Engineer: A glutamate amid the hydrophobic side chains of a helix marks this site on a NADAR domain-containing protein from unclassified Caudoviricetes.

The target is: MSELPVIDSFSGPNRFLSNFWPCKKGVKYEGRTYRSSEHAYVAAKTLDEKLREEVVELVTPRDVKAFGRTITLREDWEQVKFGEMRKIVHAKFEVDLALIYALLSTNGHLLVEGNTWHDNIWGNCTCARCANVLGHNALGVILMETRLNLLAEGRRI

The starting 63-residue minibinder is: FEEIVDKFIEILAKAYPNNKWVVEIYRSVFEKQAKIAKKSGMTEEEFKDKLAKIVKGILKRKR

Analyst: None of these binders has been made or assayed; structures and outcomes alike are computed. Each variant is built on the best design so far, the incumbent, and compared with it.

Engineer: Binder Y26 rests on target V141, while binder K62 grazes the target's A131–L134 loop. Does Y26→M/K62→W make the binder stick better?

Analyst: No, predicted binding is far worse. No reliable pose emerges, so neither edit can be singled out.

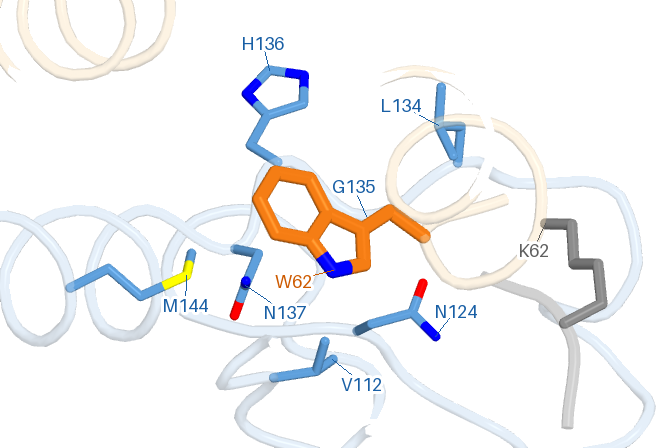
K62→W overlaid on the incumbent's pose near target N124 and L134, with the old side chain gray, the new orange and target residues blue. Each close-up shows one of several predicted models, with close polar atoms joined by dashes; the text counts only contacts that most of the models share.

Engineer: Binder N19 hydrogen-bonds to target H136; R61 touches target V112 and bonds to G135's backbone. Is N19→T/R61→I likely to hurt?

Analyst: Yes, severely, in the prediction. Placement becomes uncertain, perhaps because both β-branched replacements suit these polar contacts poorly.

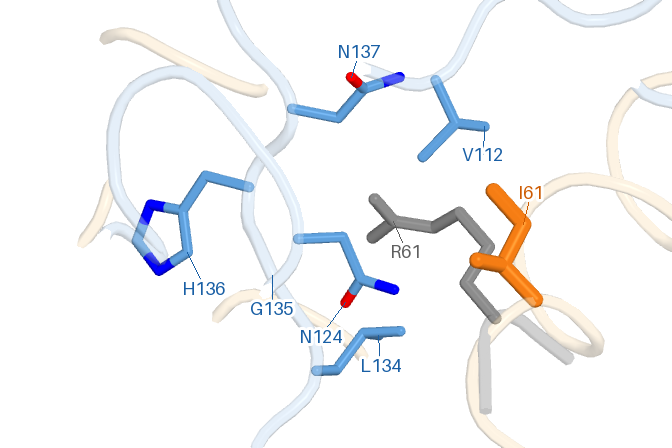
R61→I near target V112, N124 and G135.

Engineer: Y26→K/K62→S replaces the ring on target V141 and the lysine skimming the target loop. Improvement or liability?

Analyst: A large predicted liability, with no dependable pose. Charge beside hydrophobic V141 may be costly, though serine could contribute.

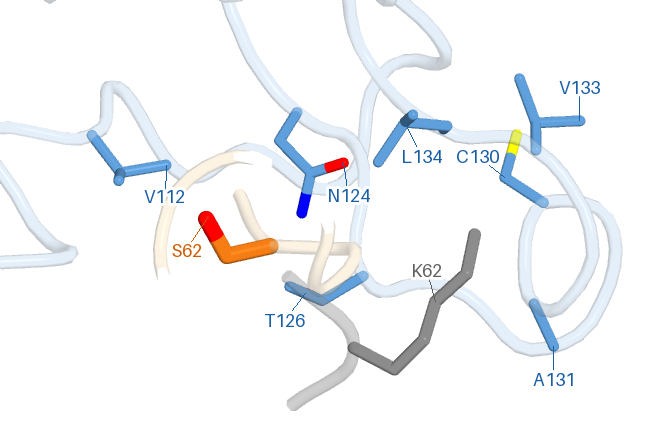
K62→S overlaid on the incumbent's pose near target A131, V133 and L134.

Engineer: In binder helix 2, V22 meets target A138 and I36 brushes target L148. Does V22→M/I36→M improve complementarity?

Analyst: No, modelled binding worsens greatly. The binder finds no convincing position, leaving no contacts to explain why.

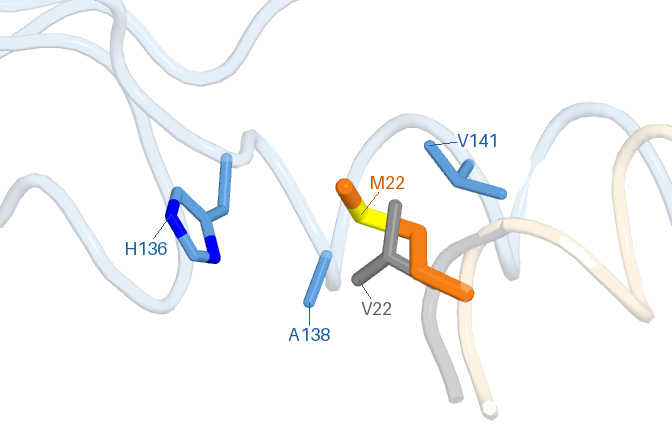
V22→M near target H136, A138 and V141.

Engineer: Binder W21 covers target F82, G83, R86 and I142; I25 meets R86, V141 and E145; S28 bonds to E145; R61 reaches V112 and G135. Does W21→F/I25→L/S28→N/R61→H tighten binding?

Analyst: No, predicted binding stays roughly level, so the incumbent remains. F21 and L25 preserve much of the packing, N28 loses the E145 bond, and H61 meets target D8 and V112. Neither lost hydrogen bond appears indispensable.

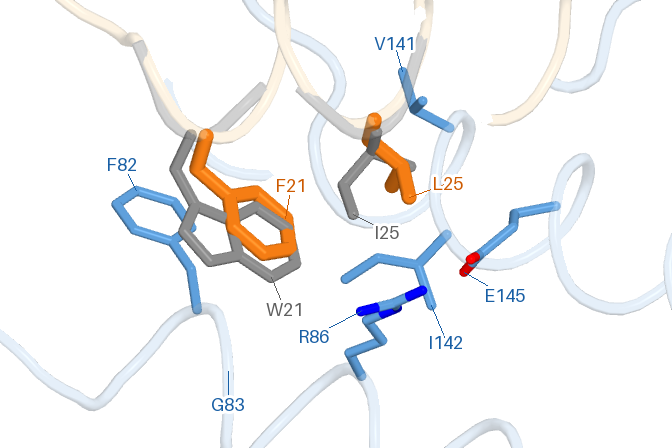
W21→F/I25→L near target F82, R86, V141 and I142.

Engineer: Binder A15 and L59 hardly reach target L134. Would A15→W/L59→M harm the interaction?

Analyst: No, it is expected to stay about the same. Both now lie against L134, and binder K32 adds packing on target E145, but these contacts apparently add little. Neither edit is kept.

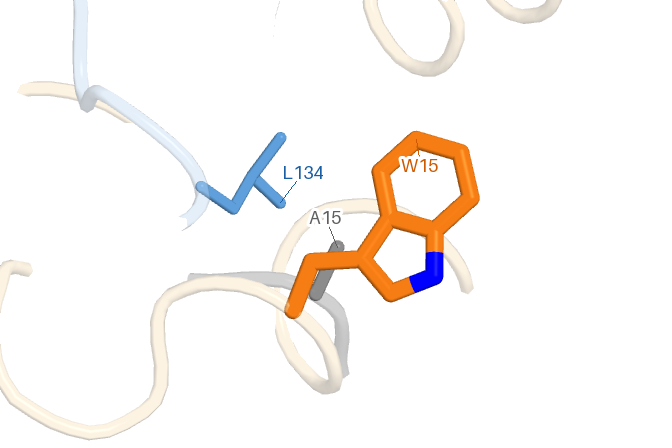
A15→W beside target L134.

Engineer: Binder Y26 contacts target V141, and K60 forms a salt bridge with target E3. Is Y26→L/K60→Y a gain or a liability?

Analyst: A predicted liability. L26 still touches V141, but Y60 has no lasting partner. Losing the charge pair, the ring at 26, or both could explain it.

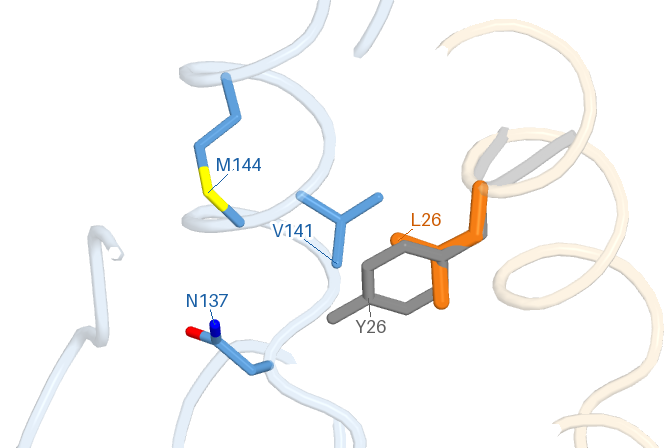
Y26→L near target N137, V141 and M144.

Engineer: Binder Y16 lies against target L134 and H136, V29 against E145 and L148, and R61 against V112. Y16 and R61 also bond to target G135. Does Y16→N/V29→R/R61→I improve the fit?

Analyst: No, computed binding falls sharply, without a trustworthy pose. Removing an aromatic contact while putting a long, charged side chain into the helix interface plausibly disrupts both patches.

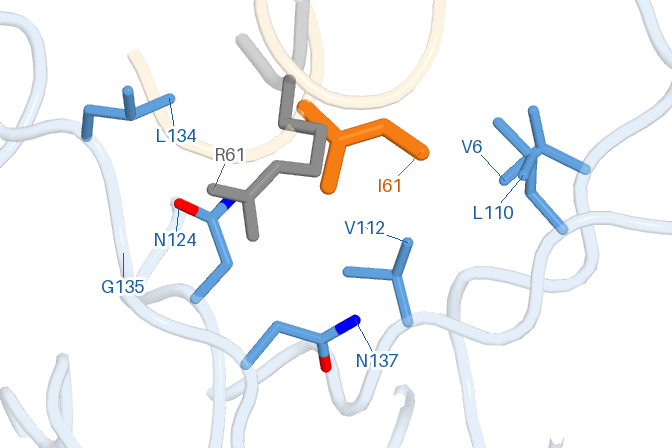
R61→I overlaid on the incumbent's pose near target V6, L110, V112 and G135.

Engineer: Binder W21 covers the target's F82 patch, while K53 only brushes target S2 and L4. Does W21→E/K53→R make it stick better?

Analyst: Yes, predicted binding improves, making this the incumbent. E21 retains only F82, while R53 packs against target M1 and L4 and hydrogen-bonds to S2 and E3. Binder V22, I25 and R63 gain packing as K60 and R61 lose some. The hold on the target's N-terminus may help, as may glutamate near target R86, but their effects aren't separated.

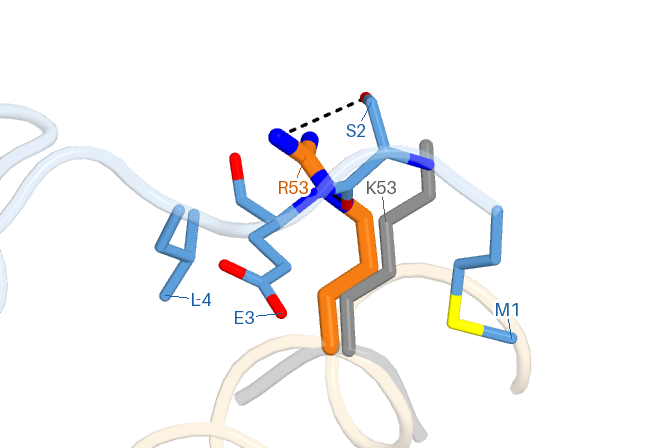
K53→R beside target M1, S2, E3 and L4.

Engineer: Binder Y26, V29, K32 and Q33 line the target helix along V141, E145, L148 and N149. Is Y26→S/V29→M/K32→S/Q33→V likely to hurt?

Analyst: Yes, the predicted damage is large. No pose is reliable; the small serines probably strip away too much packing surface.

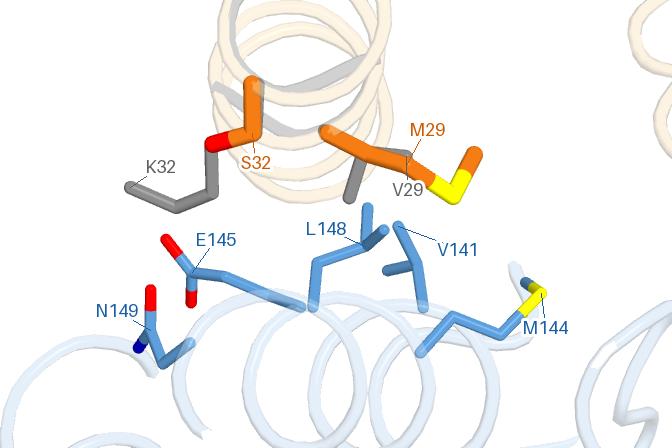
V29→M/K32→S overlaid on the incumbent's pose near target E145, L148 and N149.

Engineer: Binder A15 skims target L134, and S28 bonds to target E145. Does A15→G/S28→Y help or hinder?

Analyst: It greatly hinders modelled binding and leaves placement unresolved. Glycine may loosen binder helix 1, and tyrosine may crowd E145.

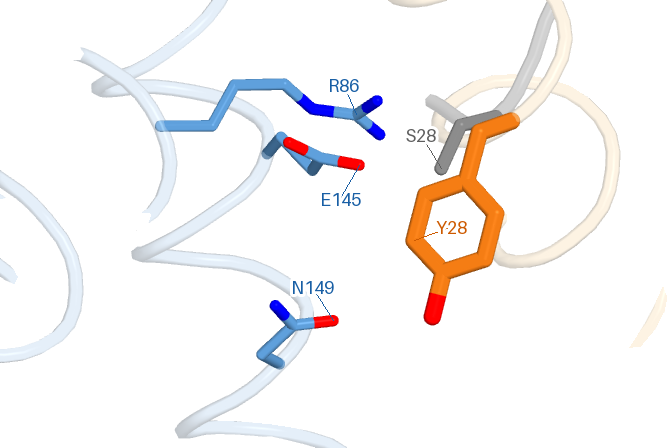
S28→Y overlaid on the incumbent's pose near target R86, E145 and N149.

Engineer: Binder V22 touches target F82 and A138; K32 meets E145, L148 and N149; K62 grazes D8, N124 and T126. Does V22→L/K32→L/K62→N improve complementarity?

Analyst: Yes, computed binding improves, and all three carry forward. L22 meets target H136, A138 and V141, L32 rests on L148, and N62 reaches L134. Leucines plausibly suit this hydrophobic face, outweighing K32's lost bond to N149 and binder R63's lost contact with target A131.

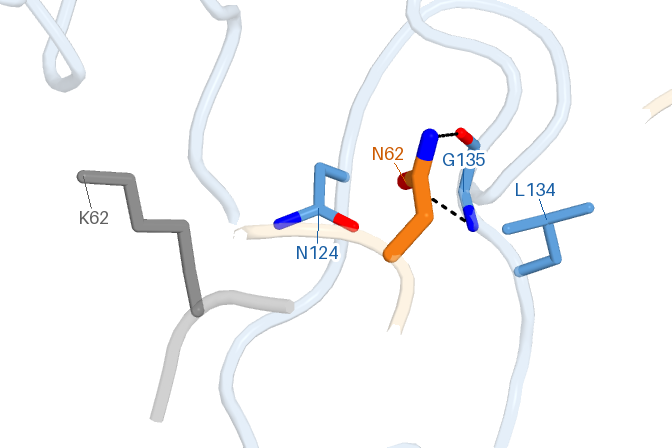
K62→N near target N124, L134 and G135, with the earlier binder overlaid on the new pose.

Engineer: Binder A15 scarcely contacts target L134, while V29 sits against E145 and L148. Does A15→G/V29→I strengthen binding?

Analyst: No, it is predicted to be much weaker. I29 adds target V141, but G15 makes no stable contact and binder R53 loses its bond to target S2's backbone. Glycine's poor helix propensity is again a suspect.

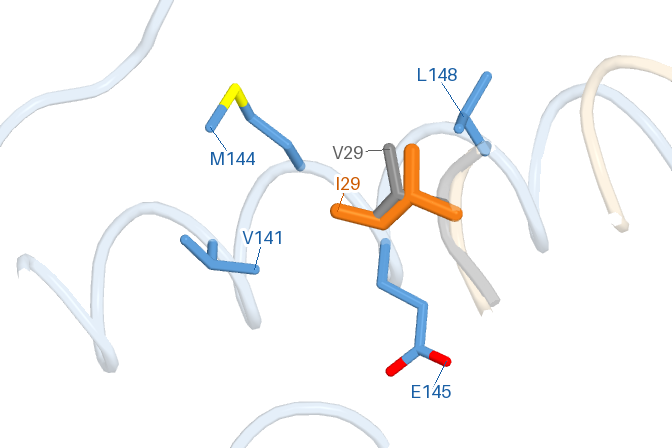
V29→I near target V141, M144, E145 and L148.

Engineer: Binder I25 contacts target R86, V141, I142 and E145, and S28 bonds to E145. Would I25→L/S28→Y hurt?

Analyst: Yes, expected binding drops steeply, with no credible pose. L25 is tolerated in an earlier combination, so suspicion falls on tyrosine's bulk.

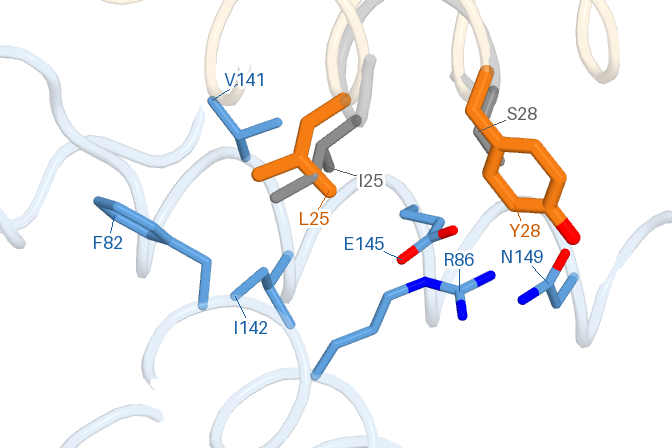
I25→L/S28→Y near target R86, V141, I142 and E145.

Engineer: Binder V29 and L32 share target L148, R53 holds the target's N-terminus, and N62 touches target L134. Is V29→I/L32→I/R53→K/N62→K an improvement or a liability?

Analyst: A liability, as modelled. I29 adds target M144, I32 and K62 keep their partners, and K53 retains only packing on S2. Isoleucine may fit the helix face less well, but the contacts don't identify a cause.

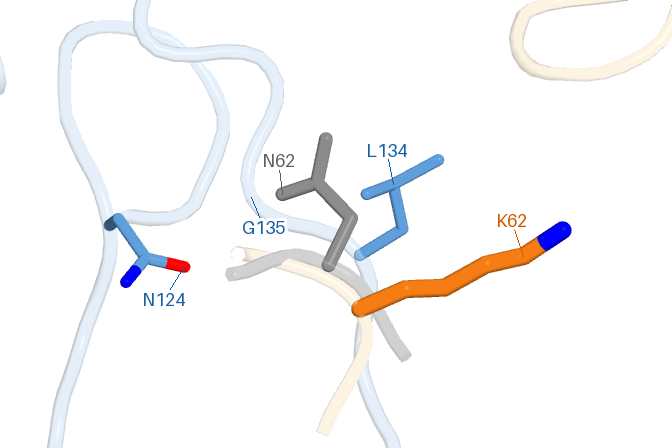
N62→K near target N124, L134 and G135.

Engineer: Binder N18 has no regular partner, I36 touches target L151, R53 holds M1, S2 and L4, and R61 meets V112, N124 and G135. Does N18→D/I36→F/R53→K/R61→H improve the fit?

Analyst: Yes, predicted binding improves, and this becomes the incumbent. F36 spans target L148, L151 and A152, while H61 lies against V6 and L110 with a backbone hydrogen bond to N124. Binder N62 and R63 gain backbone bonds to target G135 and N124. K53 keeps S2 and L4, and D18 stays unengaged. Broader ring packing and a better-seated tail may explain the gain, though no edit is isolated.

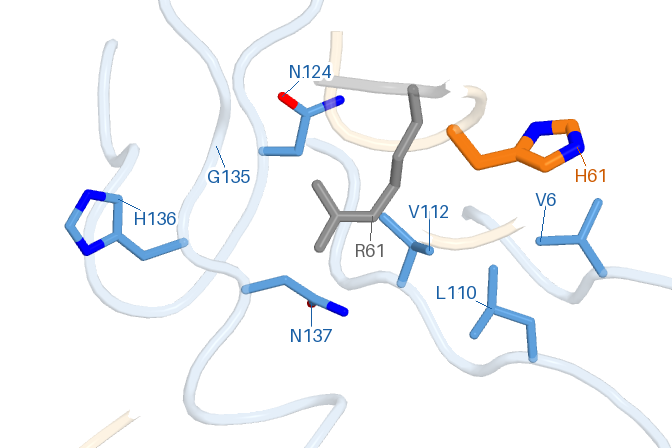
R61→H near target V6, L110, V112 and N124.

Engineer: Binder K39 lacks a consistent contact, and K53 engages target S2 and L4. Does K39→E/K53→R make it stick better?

Analyst: No, predicted binding stays about where it is, and the incumbent stands. E39 pairs with target R155, and R53 shifts to M1 and S2's backbone. A peripheral salt bridge may gain little over contact with water.

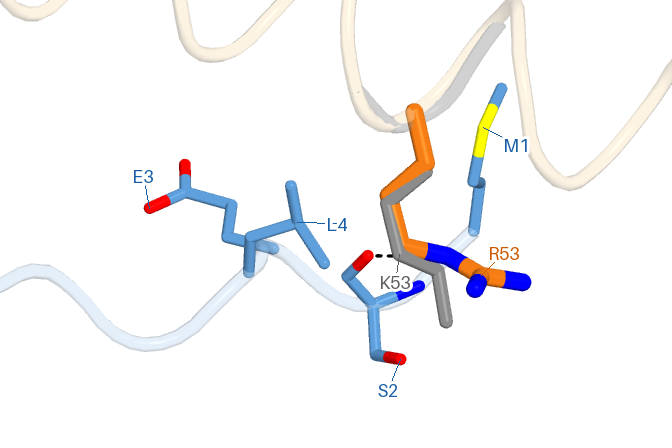
K53→R near target M1, S2, E3 and L4.

Engineer: Which design is best overall?

Analyst: The one carrying N18→D/W21→E/V22→L/K32→L/I36→F/R61→H/K62→N, with K53 restored. It is predicted to bind far better than the start, with a confidently modelled interface.

Its sequence is: FEEIVDKFIEILAKAYPDNKELVEIYRSVFELQAKFAKKSGMTEEEFKDKLAKIVKGILKHNR

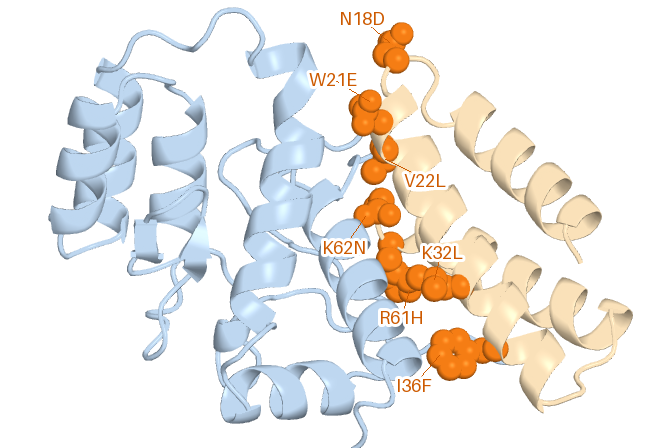
The final complex, with the target pale blue, the binder pale orange and side chains that differ from the start as orange spheres.

Engineer: What does this target want from a binder?

Analyst: The predictions favor a largely hydrophobic face on binder helix 2, with L22, I25, Y26, V29, L32 and F36 following the target helix from A138 to A152, and small, polar S28 meeting E145. Position 21 need not be aromatic.

At the target's loops, they favor side chains that combine packing with hydrogen bonding: binder Y16 and N19 around G135 and H136, and lysine or arginine at 53 beside S2. Binder K60 pairs with target E3, while H61 and the tail add backbone bonds to N124 and G135.

They disfavor replacing Y26, or introducing glycine at 15, tyrosine at 28, larger residues at 29 or isoleucine at 61, although each warning rests on variants with several edits.